The target is a bacterial SnoaL-like domain-containing protein, or possibly one domain of it: MKTPLEVTQTIYQLFSEGNLAGFIDLCHEDIHWVVNGPADLKKCQSYRGKQGVQQFLDILGETWTFSSFNPKEFIVQGDTVVALGEESGKDISRDQPFYNRWAHIFTIENGRLVQFREFLCCWFGEEKAPDMNWSTMH

The starting binder is a nanobody (VHH): QVQLVESGGGLVQAGDSLRLSCAASGRISFSWRMGWFRQAPGKERERVASILVLFDRTDYADSVKGRFTISRDNAKRTLYLQMNTLKPEDTAVYYCAAIGSDGSLYWGQGTQVTVSS

Predicted structure:
């Protein structure tokens, strides 16, 4: 039996490989998928069920192209996995680069994803995060 | 309701270039995986090039590396195959293919490329 962390890592692998049917097959039939971020981003809404996840993925593909997508840190408690990460690419709808940091919160039941929540911090017009080095900030 | 339409094929001489186009219409996830395949008479259809669109990752068959380039224009919903330094061995019907987010595989009807020596 795969742990919640192993399921989460499999989801990221399938996504990065473009195996979206396999990715969606790991979702529970009644999945709740929520993306929180700037209100004017079309992808930032709630989606229900596997068809809702398909809708999210279609919106994502029509509006964004990634140059990087990196889960960096995982925090596990029971059936919940929090992944912290970052991504960069081009926002096709705004015709500009982006850099985002995010938290993904996965709730896993019986080897299937039942809830996904994303929280985005976005920098449009940027290809990487602003420098957060304390020694240079005063 | 999903349609893929290829164009740009024809008869050319060895060493020539051609650019194939594939126009996509209907409900298709253009951002996922698309590709070009080819089939010569009496042979199995083979992958020529593919692109994982969301991540801008390309992959090529060894026989075409360095000569063919896959690309796309999201605004026009169009996939391209630039074929340079064509050889008689490249003679085939070329098919556009796409895999949607639901896992369905869609094919165009094909365009003939004939390379004479």
């Amino acid at each position: 039996m795969k742990t919640p962390l192993e399921v989460t890592q499999t989801i990221y692998q399938l996504f990065s490989e473009g195996n979206l049917a396999g990715f969606i097959d790991l979702c529970h039939e009644d999945i709740h998928w929520v993306v929180n971020g700037p209100a004017d981003l079309k992808k930032c809404q709630s989606y229900r069920g596997k068809q809702g996840v398909q809708q999210f993925l279609d919106i994502l593909g029509e509006t964004w192209t990634f140059s990087s997508f990196n889960p960096k840190e995982f925090i596990v408690q029971g059936d919940t996995v929090v992944a912290l990460g970052e991504e960069s690419g081009k926002d096709i709808s705004r015709d500009q680069p982006f850099y985002n940091r995010w938290a993904h919160i996965f709730t896993i039941e019986n080897g299937r994803l039942v809830q996904f929540r994303e929280f985005l911090c976005c920098w449009f017009g940027e290809e990487k995060a602003p420098d957060m080095n304390w020694s240079t900030m005063h | 309701q999903v349609q893929l339409v290829e164009s740009g094929g024809g008869l050319v001489q060895a060493g020539d270039s051609l650019r194939l186009s594939c126009a996509a219409s209907g409900r298709i996830s253009f951002s996922w995986r698309m590709g070009w395949f080819r089939q010569a008479p009496g042979k199995e259809r083979e992958r020529v090039a593919s692109i994982l669109v969301l991540f801008d990752r390309t992959d090529y068959a060894d026989s075409v590396k360095g000569r063919f380039t896959i690309s796309r224009d999201n605004a026009k919903r169009t996939l391209y195959l630039q074929m340079n330094t064509l050889k008689p061995e490249d003679t085939a019907v070329y098919y556009c293919a796409a895999i949607g987010s639901d896992g369905s595989l869609y094919w165009g009807q094909g365009t003939q490329v004939t390379v004479s020596s």

The site is mostly helical. One stretch of the target supplies F15, S16, E17, the loop residue G18, L20 and A21. Another supplies Q54, L57, D58, L60, G61 and E62, and leads into a strand carrying T65 and F66. Residues are numbered sequentially along each chain, not by an antibody scheme. All structures and binding outcomes here come from computer prediction, and none has been measured.

In the starting nanobody, CDR1 sets W32 against target F15, L20 and L57, while R27 forms a salt bridge with target D58 and R33 hydrogen bonds to the backbone of target E17. CDR2 contributes the hydrophobic L52, L54 and F55, plus a hydrogen bond from R57 to the backbone of target S16. In CDR3, S101 hydrogen bonds to target D58. Substitutions are always in the nanobody, and each variant is compared with the working design, the best so far.

F55M is predicted to weaken binding greatly. The original phenylalanine lies against target F15, S16 and F66, whereas the methionine variant cannot be placed reliably on the target. Methionine is also hydrophobic, but its flexible chain may be a poor replacement for a flat ring among aromatic neighbours.

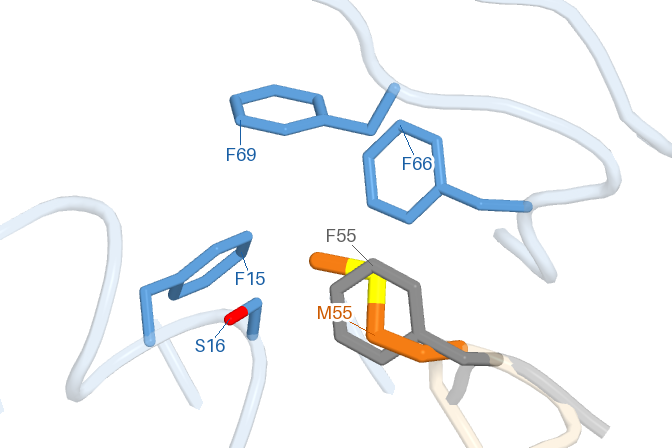
F55M beside target F15, S16, F66 and F69, with the old side chain in gray, the new one in orange and target residues in blue. These views use one predicted model apiece and draw its polar contacts as dashes; the text follows the consensus of the predictions, so the two can differ.

S31T+W32K+V53A ranks far lower, and its binding position is uncertain. Nanobody S31 only grazed target L57 and G61, and V53 only grazed target T65. The likeliest culprit is a charged lysine where W32 covered target F15, L20 and L57, though the three substitutions are not separated.

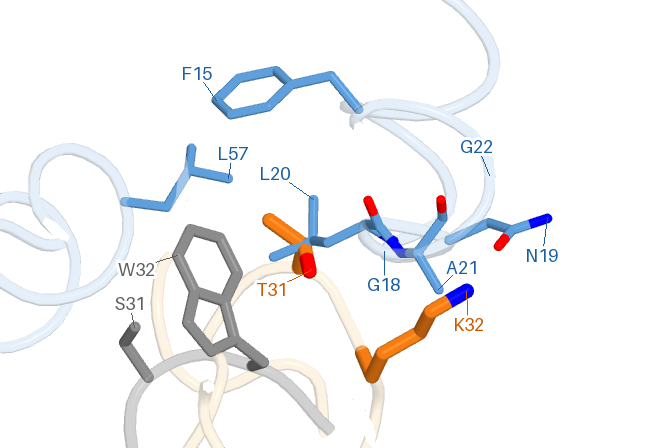
S31T and W32K, overlaid on the earlier pose, near target F15, G18, L20 and L57.

With L54F, predicted affinity decreases. Leucine in this CDR2 position touches target F15, L60 and F66, and its backbone hydrogen bonds to that of F66. Phenylalanine keeps all of this and also reaches target L20, L57 and G61. Wider contact does not guarantee a better fit, and the ring may be too bulky here.

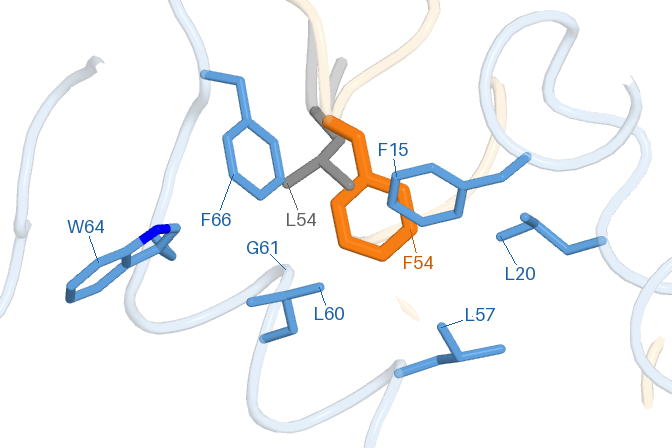
L54F among target F15, L20, L57, L60, G61 and F66.

F55R ranks much lower, with no dependable model of the complex. It replaces the ring next to target F15 and F66 with a long, charged side chain, which is probably costly to bury against such a nonpolar surface.

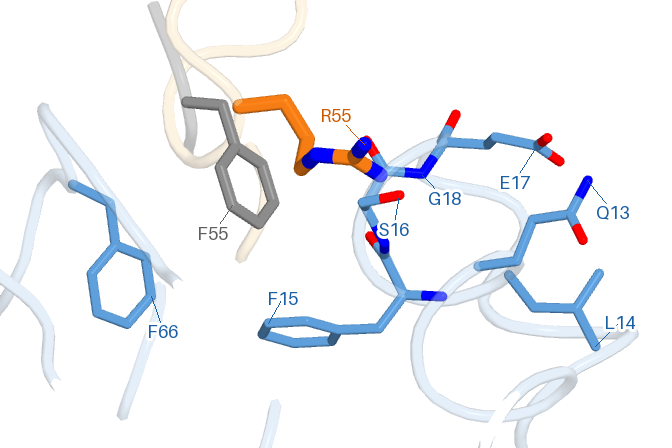
F55R, overlaid on the earlier pose, near target F15, S16, E17 and F66.

G103I leaves predicted affinity about the same. Isoleucine turns a glancing CDR3 contact with target A21 into a fuller one. Elsewhere, nanobody F30 meets target D58 and W32 hydrogen bonds to the backbone of target G18. These additions bring no net benefit, so the starting sequence remains the working design.

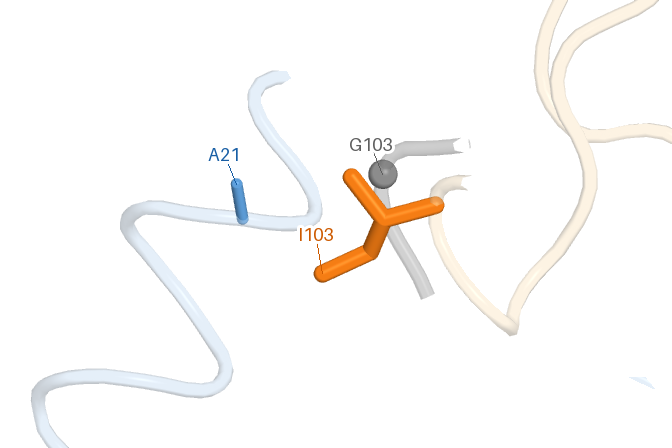
G103I next to target A21.

I28T is predicted to strengthen binding and becomes the working design. Neither isoleucine nor threonine makes lasting contact with the target from this CDR1 position. The difference appears at nanobody F30, which now rests against target D58 and hydrogen bonds to it through its backbone. The smaller, more polar threonine may act indirectly, by letting the loop settle differently.

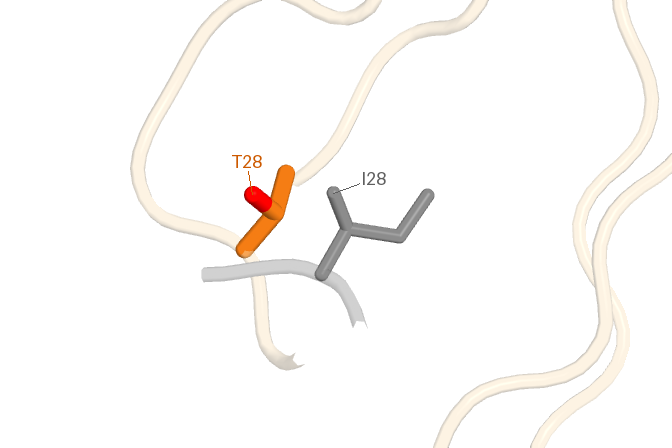
I28T, with no target residue close enough to be drawn.

Predicted affinity falls sharply with F55Y. Tyrosine touches target F15, S16 and F66 just as phenylalanine does, so the contacts do not explain the drop. The added hydroxyl may lack room or a hydrogen-bonding partner. Together with methionine and arginine, this suggests a narrow preference for a plain aromatic ring.

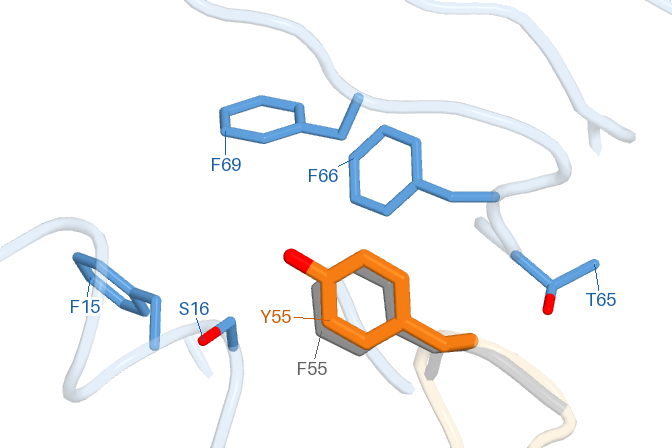
F55Y beside target F15, S16, T65, F66 and F69.

G103L ranks about level with the working design and is not kept. Where glycine only brushed target A21, leucine reaches target L20, A21 and I24. As with isoleucine, covering more of this hydrophobic patch is not enough to improve the prediction.

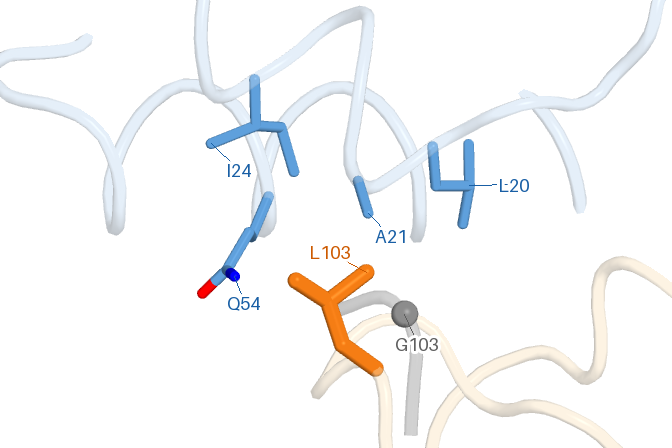
G103L near target L20, A21, I24 and Q54.

F30L is predicted to weaken binding. In the working design, this CDR1 phenylalanine lies along target D58, G61 and E62 and makes the backbone hydrogen bond to D58. Leucine holds none of these contacts, and a new hydrogen bond from nanobody W32 to the backbone of target L57 does not compensate. The broad ring may be what holds this part of the loop against the helix.

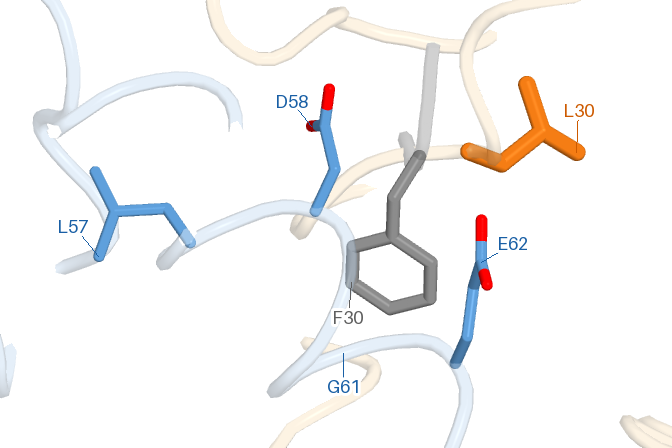
F30L near target L57, D58, G61 and E62.

L52S ranks far lower, and the prediction no longer settles on a trustworthy pose. The CDR2 leucine had rested against target E17. Serine is much shorter and polar, so it may lose that contact and perhaps some support for the loop carrying nanobody L54 and F55.

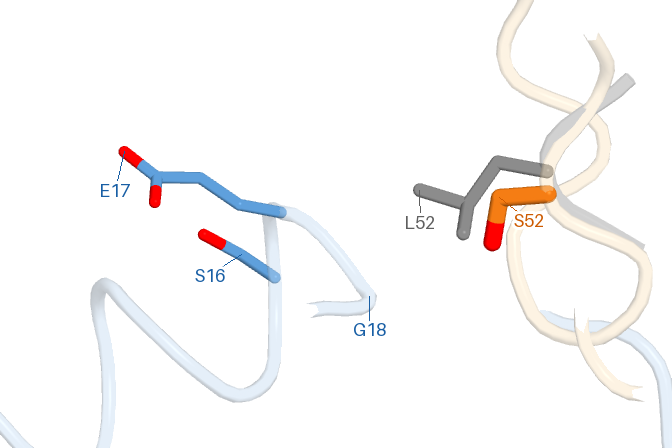
L52S near target S16, E17 and G18.

With G103T, predicted affinity increases, and the substitution joins I28T in the working design. Threonine touches target L20 and A21, and nanobody S101 gains contact with target Q54. Leucine covered those same two residues without benefit, so hydrophobic contact alone is an unlikely explanation. A subtle repositioning of CDR3 may contribute.

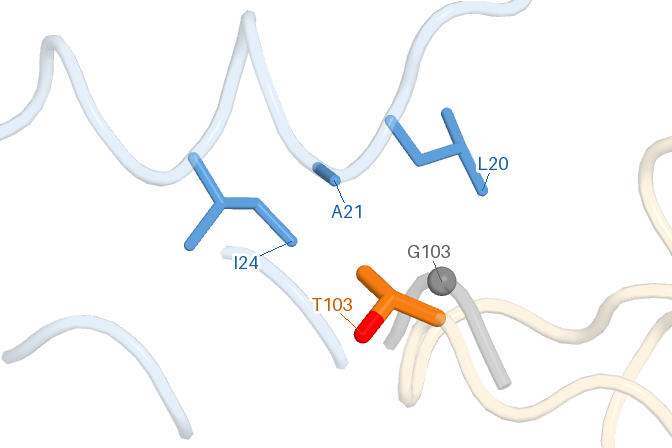
G103T near target L20, A21 and I24.

L54G ranks lower. Glycine preserves the backbone hydrogen bond with target F66 but gives up the side-chain contacts with target F15, L60 and F66. Nanobody W32 picks up target L60 and G61 and a hydrogen bond to the backbone of L57, while S101 loses target Q54. Since phenylalanine also ranked lower, this spot seems to suit a medium-sized hydrophobic side chain.

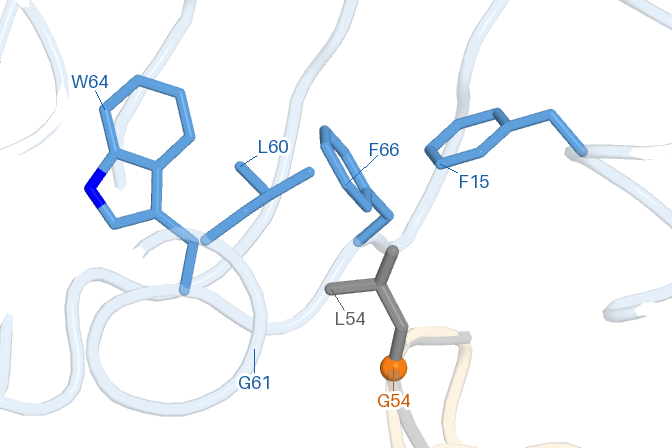
L54G near target F15, L60, G61, W64 and F66.

S31P+S101T+T103L is predicted to strengthen binding, and all three substitutions enter the working design. The clearest change is at nanobody position 101, where serine touched target Q54 and hydrogen bonded to D58. Threonine keeps the D58 bond, adds a backbone hydrogen bond to Q54, and nestles against target L20, L57 and D58. That suits a side chain offering both a hydroxyl and a methyl group.

Proline at 31, like serine, has no stable target contact, though it may stiffen CDR1. Leucine at 103 touches target L20 and A21, as threonine did. Nanobody W32 also gains contact with target G18, and framework R77 forms a salt bridge with target E62. The improvement cannot be assigned to any one substitution.

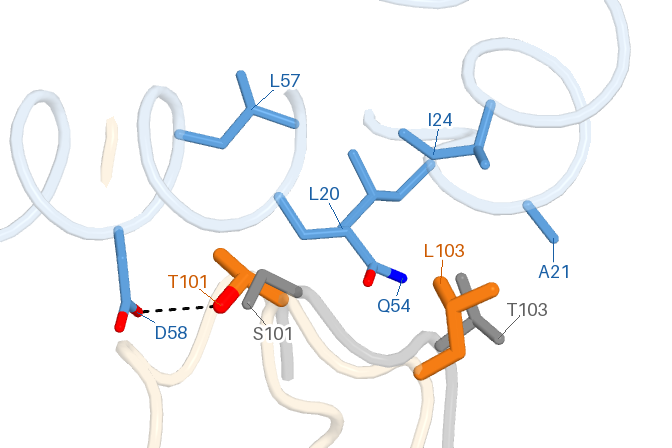
S101T and T103L near target L20, A21, Q54, L57 and D58.

L54F, tried in this new background, again lowers predicted affinity. The ring retains leucine's contacts with target F15, L60 and F66 and the backbone hydrogen bond, and adds target G61. Seeing the same outcome in two backgrounds supports the idea that leucine is the better shape for this space.

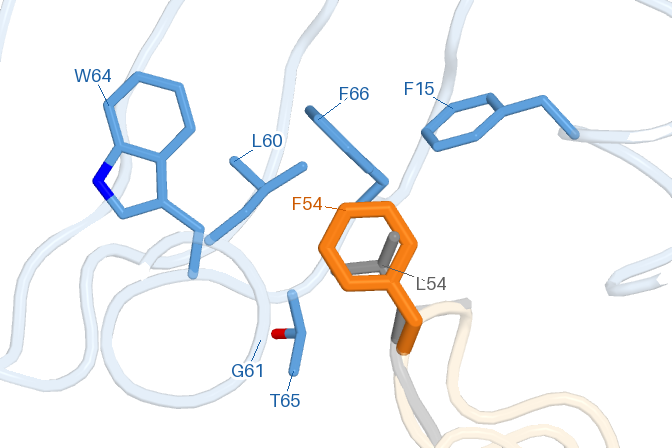
L54F among target F15, L60, G61, W64 and F66.

L52I+V53R+T101G is predicted to weaken binding severely, leaving the pose unresolved. Glycine removes the threonine side chain that bonded to target D58 and lay against L20 and L57. Isoleucine changes the branching of a residue touching target G18, and arginine adds bulk and charge where valine skimmed target T65. Any or all could be responsible.

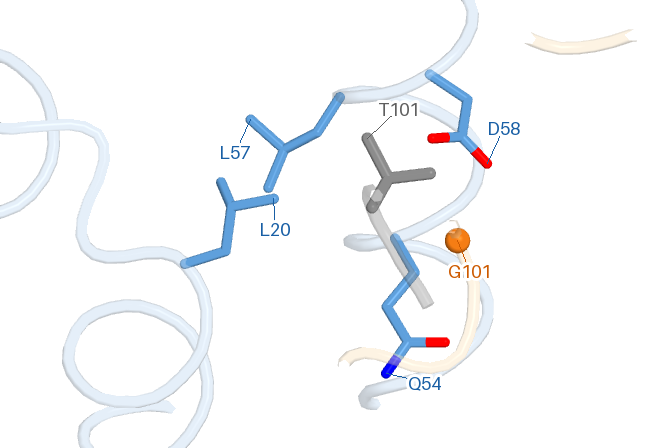
T101G near target L20, Q54, L57 and D58.

L103D makes little difference to predicted affinity, and leucine stays. Aspartate keeps contact with target A21 but loses L20, while nanobody L52 shifts from target G18 to E17. That even a charged residue is tolerated suggests position 103 lies at the rim of the interface, where water can still reach it.

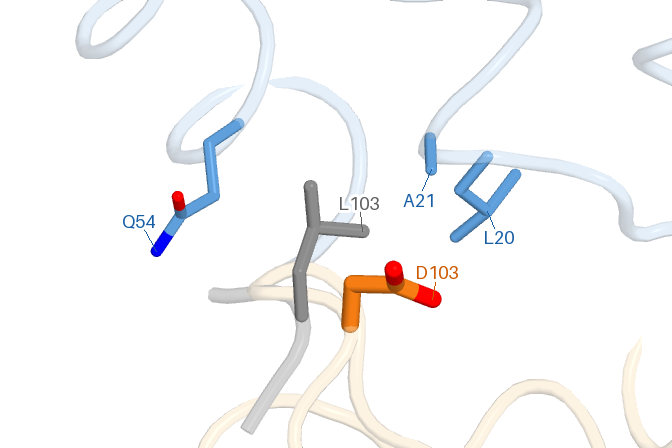
L103D near target L20, A21 and Q54.

R33Y ranks much lower and yields no reliable binding arrangement. The CDR1 arginine had hydrogen bonded to the backbone of target E17. Its long, flexible side chain is well suited to reaching a backbone carbonyl, a geometry that the rigid tyrosine probably cannot reproduce.

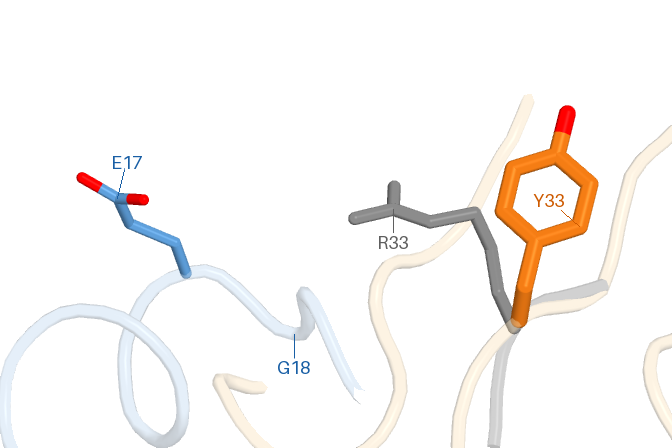
R33Y, overlaid on the earlier pose, near target E17 and G18.

W32L causes a large decrease in predicted affinity. Tryptophan spans target F15, G18, L20 and L57, whereas leucine reaches only L20. This single substitution suggests that being hydrophobic is not enough here, and that the breadth of the indole ring is needed to bridge the two helical stretches.

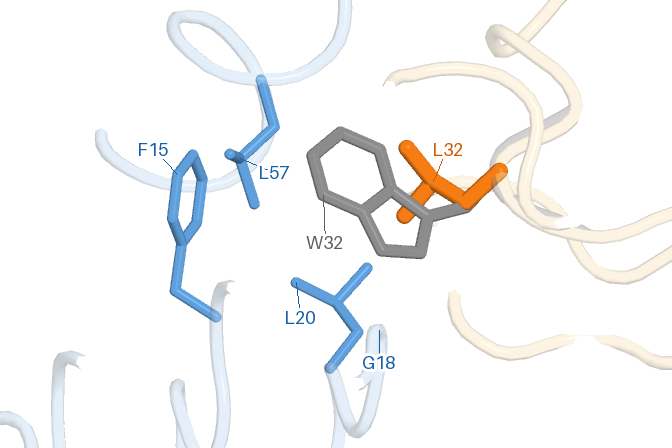
W32L near target F15, G18, L20 and L57.

The best design overall is I28T+S31P+S101T+G103L, which ranks far higher than the starting nanobody and has a confidently predicted interface: QVQLVESGGGLVQAGDSLRLSCAASGRTSFPWRMGWFRQAPGKERERVASILVLFDRTDYADSVKGRFTISRDNAKRTLYLQMNTLKPEDTAVYYCAAIGTDLSLYWGQGTQVTVSS

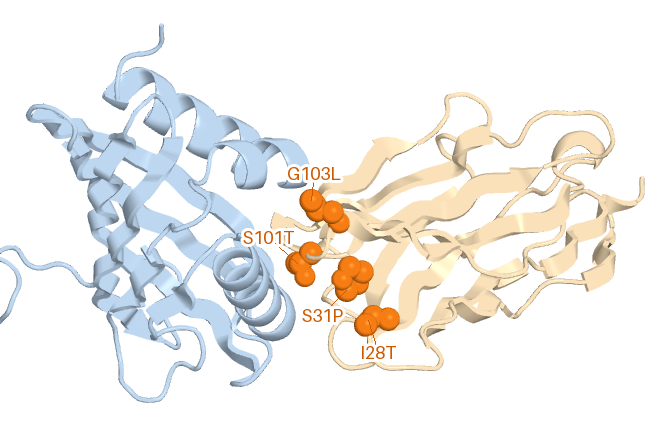
The final complex, with the target in pale blue, the nanobody in pale orange and side chains that differ from the start as orange spheres.

For this target, the predictions favor a closely fitted hydrophobic centre over F15, L20, L57, L60 and F66. The nanobody supplies it with a broad tryptophan at 32, a medium-sized leucine at 54 and an unmodified phenylalanine ring at 55. Beside these, they favor phenylalanine at 30 along target D58, G61 and E62, and leucine at 52 next to target E17 and G18.

Polar contacts surround that centre. Arginine is favored at nanobody position 33, where it reaches the backbone of target E17. Threonine at 101 combines a hydrogen bond to target D58 with nonpolar contact, although it was introduced only alongside other substitutions. Nanobody R57 bonds to the backbone of target S16 and R77 pairs with target E62, but neither was varied.

The predictions argue against shrinking nanobody residues 30, 32 or 52, making 54 much larger or smaller, and adding flexibility, charge or even a hydroxyl at 55. The room for improvement appears to lie around the centre, in CDR3 and at loop positions such as 28 that need not touch the target. Position 103 accepts varied side chains, but extra hydrophobic contact there does not by itself raise predicted affinity.